The binder covers a surface of a Streptomyces excisionase-family DNA-binding protein that runs from a helical face across short strands to a loop. Arginines are plentiful there, alongside a tyrosine and several nonpolar side chains. The binder is a helical miniprotein of 94 residues.

Target sequence: MPARLLSIPAVAAALDVDRRTVYRFIAAGDLPVVDLRTGPGRSRVRVPAAGLDEFISRRAVVPPTVRR

Starting binder sequence: SDEEDEEIIEALIKMLKKLYGDAGDEVKDVVDKFKGKLSNKQLANGLADVVDLVFDGKLADSEEVAKLVEKHSDNPNLKEFVKEALEILKEKLS

In silico complex, binder last:
């Protein structure tokens, strides 16, 4: 089964946060990244969907859920 | 707040060092050069824009680079910061 990769904006949208918060998660080591370099100067940084799923699972809060 | 903006700057530099090594250190030097000329908020926003462009594979796209530089034309110091950061990354990642 092929791995799914998400762009940084897609991760920000999925988590409903500013992309700079996503960068903080990556810098802290909480979200993994891969660099799909397609040539000189063509770095493409993506987040594996499985890594995002695991991140969400680690942060899940069980009821009672804050209303927000 | 100024502390939150500084944390964002540090995070962005840490990512650049992790992914690109010495290029990240050189970008940090440019950040330090402009600290007396730009607020932490301006630096954080400009650097985030640079990282966005690089991570989306647009660094070799001269039209996209020009658009990013033009976005900051209303602040000459920020425009120059963005230009210098992009030049370092362009040279180091070529």
């Amino acid at each position: 089964m092929p791995a799914r990769l998400l762009s940084i904006p897609a991760v920000a949208a999925a988590l409903d946060v500013d992309r700079r918060t996503v960068y903080r998660f990556i810098a802290a080591g909480d979200l993994p990244v891969v660099d799909l370099r397609t040539g000189p100067g063509r770095s493409r940084v993506r987040v594996p969907a499985a890594g995002l799923d695991e991140f969400i699972s680690r942060r899940a809060v069980v009821p009672p859920t804050v209303r927000r | 707040s100024d502390e939150e903006d500084e944390e964002i700057i540090e995070a962005l530099i840490k990512m650049l060092k992790k992914l690109y090594g010495d290029a990240g250190d050189e970008v940090k030097d440019v950040v330090d050069k402009f600290k007396g000329k730009l607020s932490n908020k301006q630096l954080a926003n400009g650097l985030a824009d640079v990282v966005d462009l690089v991570f989306d594979g647009k660094l070799a796209d001269s039209e996209e680079v020009a658009k990013l530089v033009e976005k900051h034309s209303d602040n000459p110091n920020l425009k120059e910061f963005v230009k210098e950061a992009l030049e370092i990354l362009k040279e180091k990642l070529s």

All structures and outcomes described here are model predictions, not experimental findings.

At the start, binder helix 1 lies across target Arg20, Tyr23, Arg24, Ile26 and Ala27. Helix 3 meets target Arg19, Arg20, Tyr23, Val45 and Arg46, while the following loop and helix 5 reach target Ser43 and Gly41. Each step modifies the running best, initially this design, and is compared with it.

Step 1 puts tyrosine in place of binder Phe55, which rests against target Tyr23 and Val45 and makes backbone hydrogen bonds with Val45 and Arg46. Predicted binding is about the same, and the change is not kept. Tyrosine retains these contacts except the bond to Arg46, suggesting that its hydroxyl is tolerated but adds little.

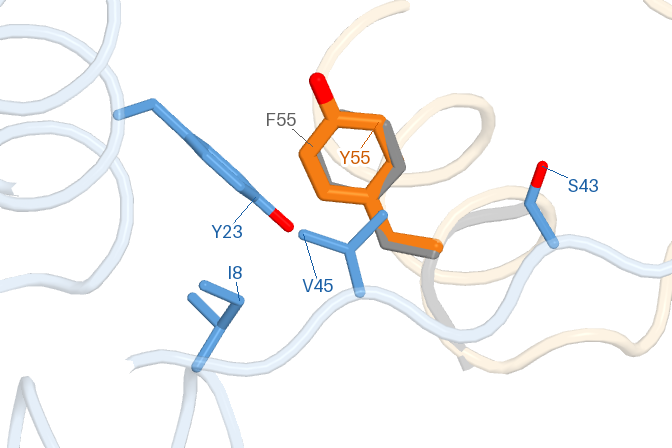
Tyrosine in place of binder Phe55, with the old side chain gray, the new one orange, and target Ile8, Tyr23, Ser43 and Val45 blue. Each close-up shows one of several predicted models, with close polar atoms joined by dashes; only those that persist from model to model count as bonds in the text.

Step 2 combines leucine in place of binder Asp49, a salt-bridge partner of target Arg19, with alanine in place of Phe55, whose ring meets target Tyr23 and Val45. Predicted binding hardly moves, and neither change is retained. Leu49 has no lasting target contact, but binder Asp56 picks up a bridge to Arg19. Ala55 loses Tyr23 yet keeps Val45 and both backbone hydrogen bonds, so the main chain may matter more here than the ring.

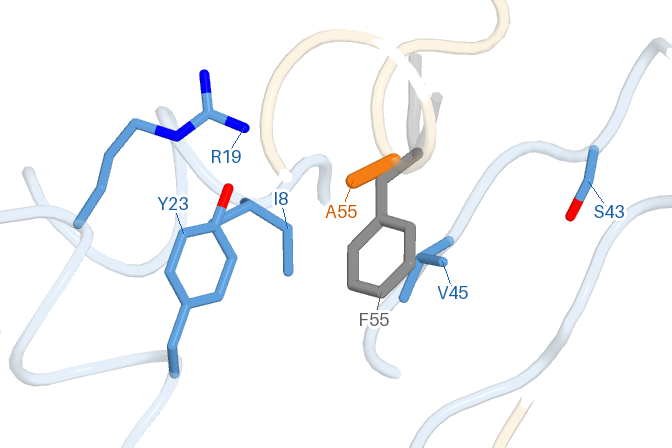
Alanine in place of binder Phe55, with target Arg19, Tyr23 and Val45.

In step 3, tryptophan in place of binder Met15 accompanies threonine in place of Gly57. The methionine lies on target Tyr23, Ile26 and Ala27, and the glycine shares a backbone hydrogen bond with target Ser43. Predicted binding is weaker, and the pair is dropped. The binder cannot be placed reliably, leaving its new contacts unknown. A rigid indole may fit poorly where flexible methionine sits, although the threonine could also be responsible.

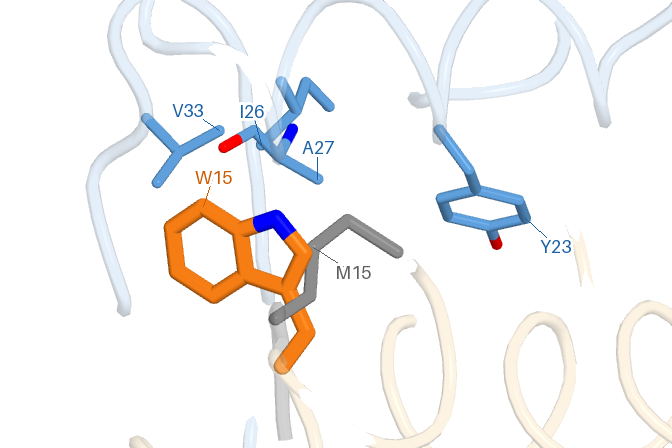
Tryptophan in place of binder Met15, with target Tyr23, Ile26, Ala27 and Val33.

Step 4 introduces glycine in place of binder Tyr20, which touches and hydrogen-bonds to target Ser43, and glutamate in place of Asp52. That aspartate lies against target Arg19 and Tyr23, forming a salt bridge with the first and a hydrogen bond with the second. The result is weaker predicted binding, and both changes are discarded. Gly20 makes no stable target contact, and Glu52 keeps only the salt bridge. Lost packing and hydrogen bonding at either site could account for the decline.

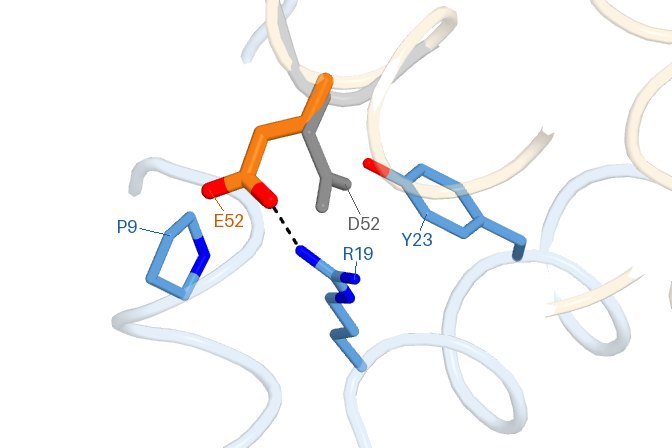
Glutamate in place of binder Asp52, with target Pro9, Arg19 and Tyr23.

Step 5 tries histidine in place of binder Tyr20, the partner of target Ser43. Predicted binding is essentially unchanged, so tyrosine stays. The histidine only grazes target Arg37 and Ser43, and binder Met15 loses target Tyr23. New bonds from binder Glu4 to target Arg24 and from binder Leu19 to Arg37 may compensate, and the tyrosine's hydrogen bond appears dispensable.

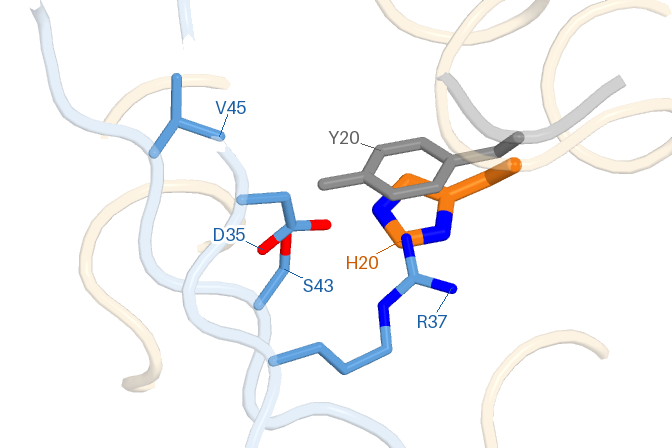
Histidine in place of binder Tyr20, with target Asp35, Arg37, Ser43 and Val45.

Step 6 alters helix 1 with tryptophan in place of binder Glu7, which pairs with target Arg24, and tyrosine in place of Met15, which covers target Tyr23, Ile26 and Ala27. Predicted binding is far weaker, and neither is kept. No dependable arrangement of the complex emerges. Both designs with an aromatic residue at position 15 fare poorly, which hints at a shape mismatch, but each carries a second change.

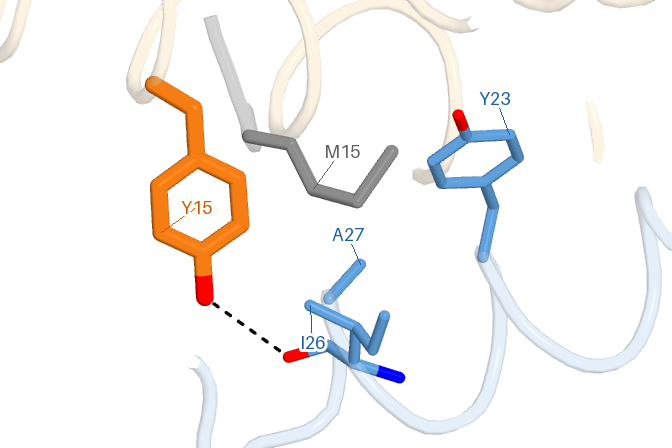
Tyrosine in place of binder Met15, with target Tyr23, Ile26 and Ala27.

Step 7 uses valine in place of both binder Leu19, which just reaches target Val45, and Asp52, which bonds to target Arg19 and Tyr23. The pair gives much weaker predicted binding and is set aside. The modelled position is too uncertain for contacts to be read. Valine cannot make aspartate's polar bonds, and its branched side chain is generally unfavorable in helices, but the loss may depend on this combination and its surroundings.

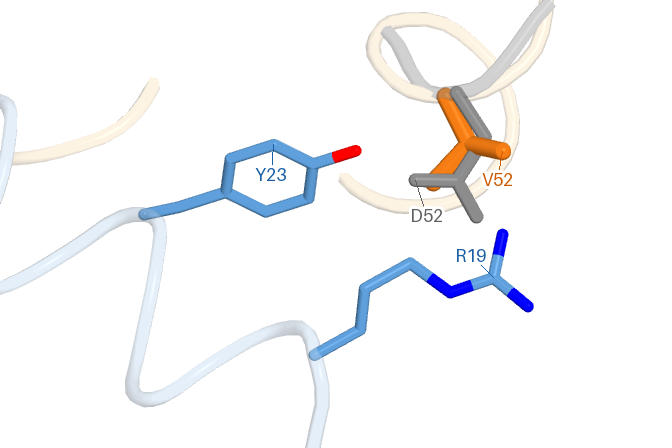
Valine in place of binder Asp52, with target Arg19 and Tyr23.

Step 8 brings glutamate in place of binder Ala48, which touches target Arg20 from helix 3, and glycine in place of Lys58, a loop residue without a regular target partner. Predicted binding is far stronger, and this design becomes the running best.

Glu48 still lies against Arg20 and adds a salt bridge to it, and binder Asp5 now bridges to the same arginine. Binder Asp56 and Ala60 gain backbone hydrogen bonds with target Arg44 and Gly41, respectively, while the salt bridges of binder Glu7 and Asp49 disappear. Two carboxylates plausibly suit the positive charge of Arg20, and glycine may let the loop settle against the target. The contributions of the two changes cannot be separated.

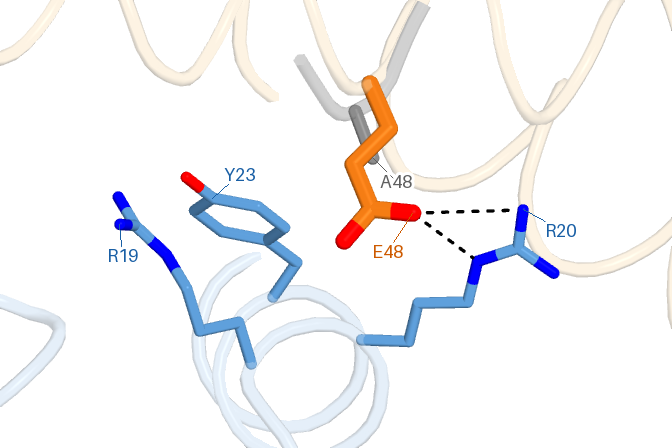
Glutamate in place of binder Ala48, with target Arg19, Arg20 and Tyr23.

Step 9 puts tyrosine in place of binder Val51, a helix 3 residue resting on target Tyr23. Predicted binding becomes much weaker, so valine remains. Despite its size, the new ring only brushes Tyr23. Binder Lys14 also loses its hydrogen bond to target Ala27, though binder Leu19 gains contact with target Val45. The space beside Tyr23 probably suits a compact side chain.

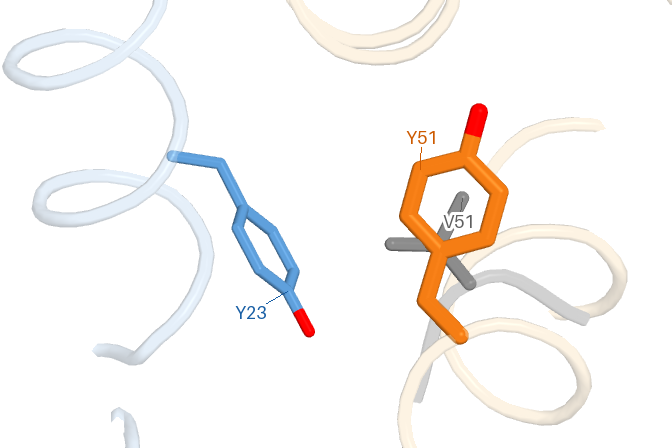
Tyrosine in place of binder Val51, with target Tyr23.

Step 10 pairs valine in place of binder Ile8, which touches target Arg20, with aspartate in place of Ala60, which lies against target Gly41 and Arg42 and bonds to the Gly41 backbone. Predicted binding is weaker, and the running best stands. Val8 keeps Arg20, and Asp60 forms a salt bridge with Arg42, but binder positions 59 and 60 both lose Gly41. The new charge pair may not repay the disturbed loop fit, although valine could share the cost.

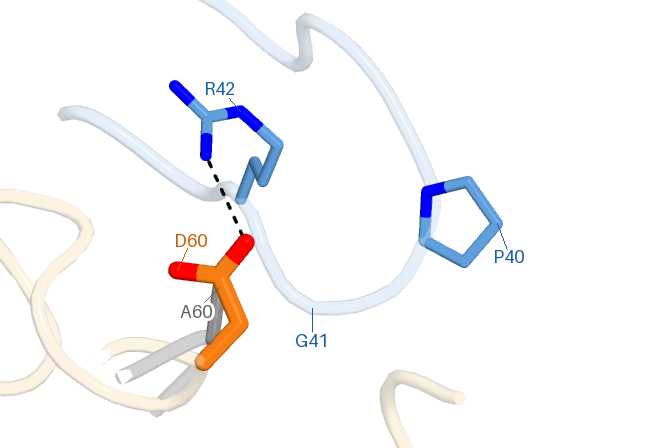
Aspartate in place of binder Ala60, with target Pro40, Gly41 and Arg42.

Step 11 introduces aspartate in place of binder Leu19, which in the running best rests against target Asp35. This change leaves predicted binding far weaker and is rejected. Asp19 gains a salt bridge and a backbone hydrogen bond with target Arg37, but sets its negative charge beside that of Asp35. Binder Phe55 and Leu93 also lose contact with target Tyr23 and Ser43, respectively. Repulsion between the carboxylates likely outweighs the new bonds.

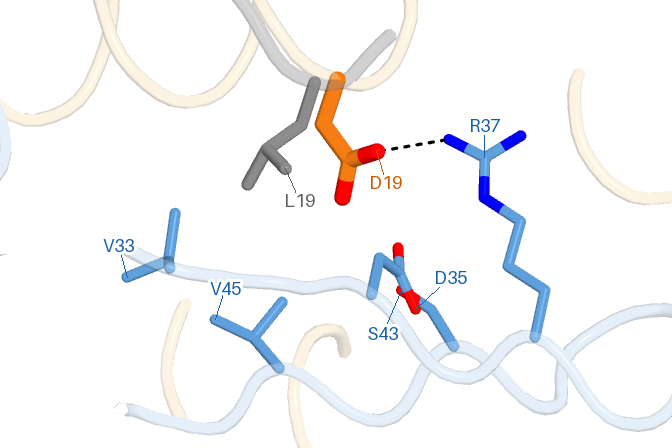
Aspartate in place of binder Leu19, with target Asp35, Arg37 and Val45.

In step 12 the change is aspartate in place of binder Glu7, now only loosely in touch with target Arg24. Predicted binding stays level, and glutamate is retained. The shorter acid is similarly peripheral, which probably explains the indifference, even though binder Glu4 gains a backbone hydrogen bond with Arg24.

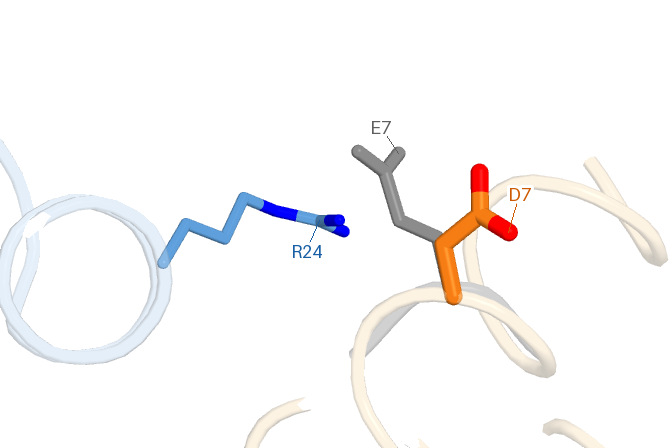
Aspartate in place of binder Glu7, with target Arg24.

Step 13 combines phenylalanine in place of binder Ala11, which lightly contacts target Tyr23, Arg24 and Ala27, with serine in place of Leu59, which sits against target Gly41. Far weaker predicted binding follows, and both are dropped. Phe11 presses on all three of its target neighbors, and some contacts appear elsewhere. Ser59, however, scarcely reaches Gly41, and binder Lys14, Asp56 and Ala60 each lose a hydrogen bond to the target. The ring may wedge the helices apart, the serine may loosen the loop, or both.

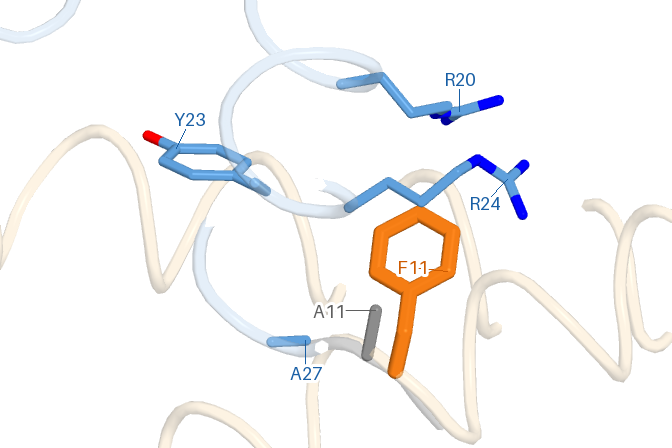
Phenylalanine in place of binder Ala11, with target Arg20, Tyr23, Arg24 and Ala27.

Step 14 has valine in place of binder Asp52, the polar partner of target Arg19 and Tyr23, and phenylalanine in place of Leu93, which touches target Arg37 and Ser43 and bonds to the Gly41 backbone. There is no clear shift in predicted binding, and neither is adopted. Val52 keeps only packing against Arg19, while Phe93 lies on Arg37, Gly41 and Ser43 without the backbone bond. Target Tyr23 loses binder Phe55 but gains binder Ile8 and Glu48. The contrast with step 7 suggests that the bonds of Asp52 can be spared when other contacts compensate.

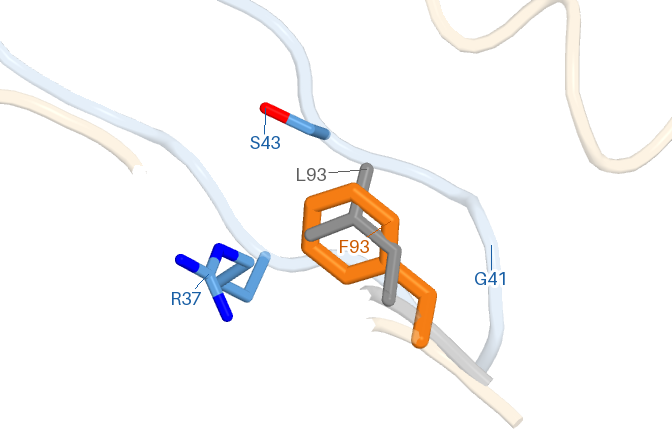
Phenylalanine in place of binder Leu93, with target Arg37, Gly41 and Ser43.

Step 15 tries methionine in place of binder Ile8, a neighbor of target Arg20, and glycine in place of Ser73, a loop residue with no persistent target contact. Predicted binding is comparable, so the running best is unaltered. Met8 reaches target Arg24 as well as Arg20, and Gly73 stays uninvolved. Extra reach at position 8 seems to offer little.

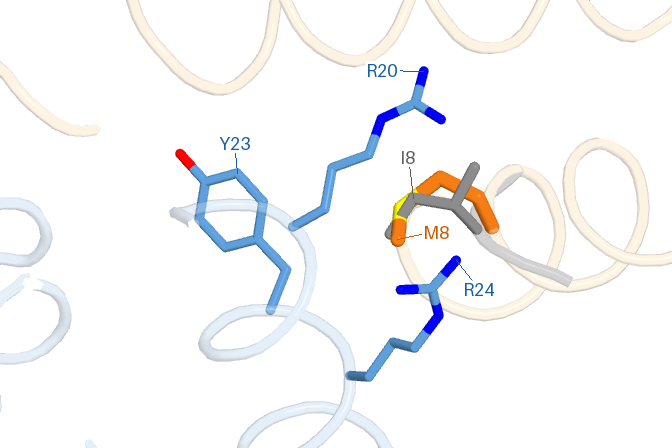
Methionine in place of binder Ile8, with target Arg20, Tyr23 and Arg24.

Step 16 puts arginine in place of binder Gly57, the loop residue whose backbone bonds to that of target Ser43. Predicted binding is stronger, and the change joins the running best. Arg57 itself only skims target Ser43 and Arg44. Binder Glu7 regains its bridge to target Arg24, and binder Phe55 gains contact with target Ile8 and a backbone bond with target Arg46, while binder Tyr20, Asp56 and Leu59 each lose a contact. The loop may adopt a different shape, but the contacts do not clearly explain the gain.

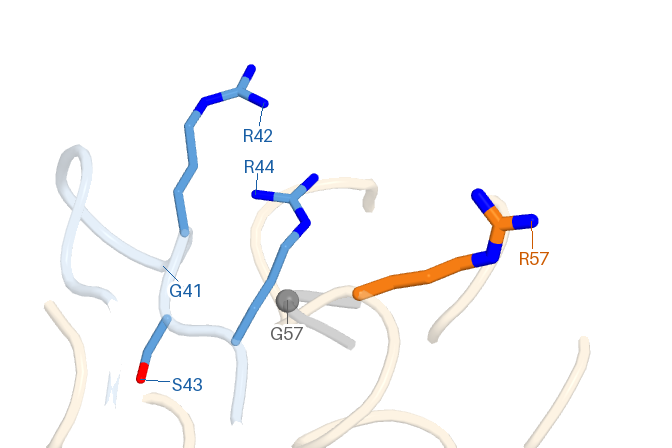
Arginine in place of binder Gly57, with target Gly41, Arg42, Ser43 and Arg44.

Step 17 introduces tryptophan in place of binder Ala60, which touches target Gly41 and shares a backbone hydrogen bond with it. Predicted binding remains much as it is, and alanine stays. Trp60 preserves both interactions and extends to target Arg42, while binder Glu7 loses target Arg24 and binder Phe55 loses target Ile8. The position apparently accepts bulk when the Gly41 bond survives.

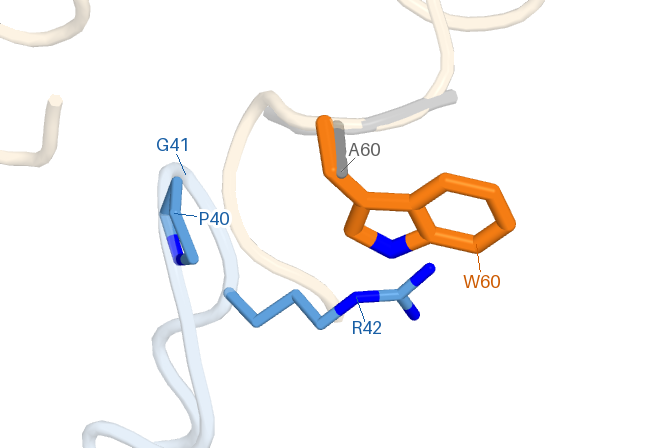
Tryptophan in place of binder Ala60, with target Pro40, Gly41 and Arg42.

Step 18 joins alanine in place of binder Ile8, now against target Arg20 and Arg24, with valine in place of Leu19, now against target Val45. The pair yields stronger predicted binding, and both are carried forward. Ala8 keeps Arg20, and Val19 meets target Asp35 without bringing a like charge. Binder Lys18 and Tyr20 gain packing against target Ala27 and Ser43, respectively, and binder Asp56 bridges to target Arg46, though a few other contacts lapse. Smaller side chains may let helix 1 seat more comfortably. Neither change is isolated, and the presence of Val19 in step 7 suggests that its effect depends on context.

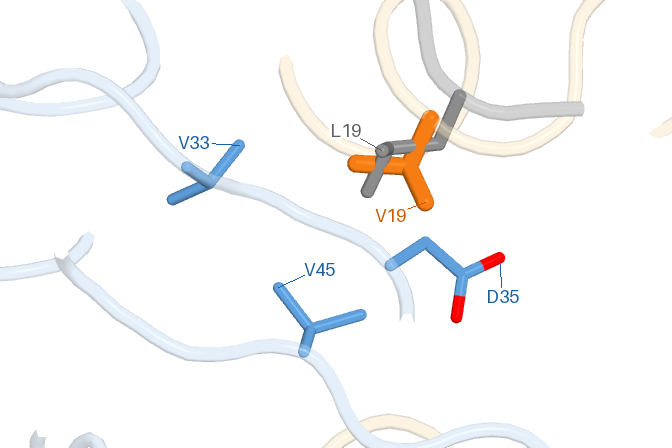
Valine in place of binder Leu19, with target Val33, Asp35 and Val45.

The design from step 18 is the best overall, with a confidently modelled interface and far stronger predicted binding than the start. It differs from the starting binder by Ala8, Val19, Glu48, Arg57 and Gly58.

Final binder sequence: SDEEDEEAIEALIKMLKKVYGDAGDEVKDVVDKFKGKLSNKQLANGLEDVVDLVFDRGLADSEEVAKLVEKHSDNPNLKEFVKEALEILKEKLS

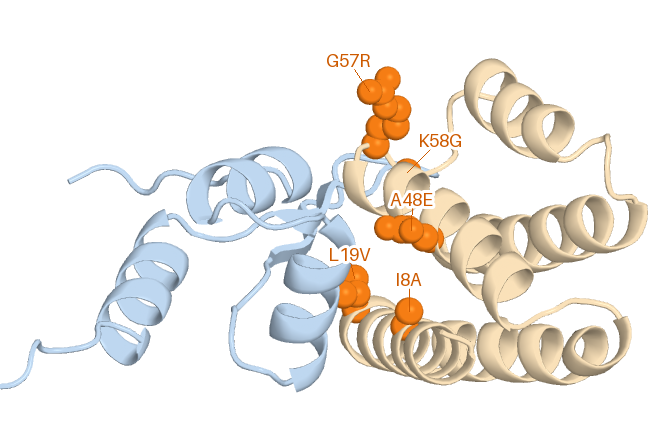
The whole final complex, with the target pale blue, the binder pale orange, and side chains that differ from the start as orange spheres.

On the target's helical face, the predictions favor acids around Arg20, supplied by binder Asp5 and Glu48, and nonpolar side chains of modest size around Tyr23, supplied by binder Leu12, Met15 and Val51. Binder Asp52 and Asp56 pair with target Arg19 and Arg46, although Asp52 appears replaceable in at least one setting. Small, uncharged residues at binder positions 8 and 19 are favored as a pair.

Along the target's strand and loop, the favored design relies largely on backbone hydrogen bonds from binder positions 55 to 60 and 93 to target Gly41, Ser43, Val45 and Arg46. It carries arginine and glycine at positions 57 and 58, while position 55 tolerates alanine or an aromatic ring. The predictions disfavor tyrosine at binder position 51 and an acid at position 19, beside target Asp35. Paired changes also argue, less firmly, against aromatic residues at binder positions 11 and 15 and against polar replacements at 59 and 60 that give up contact with target Gly41.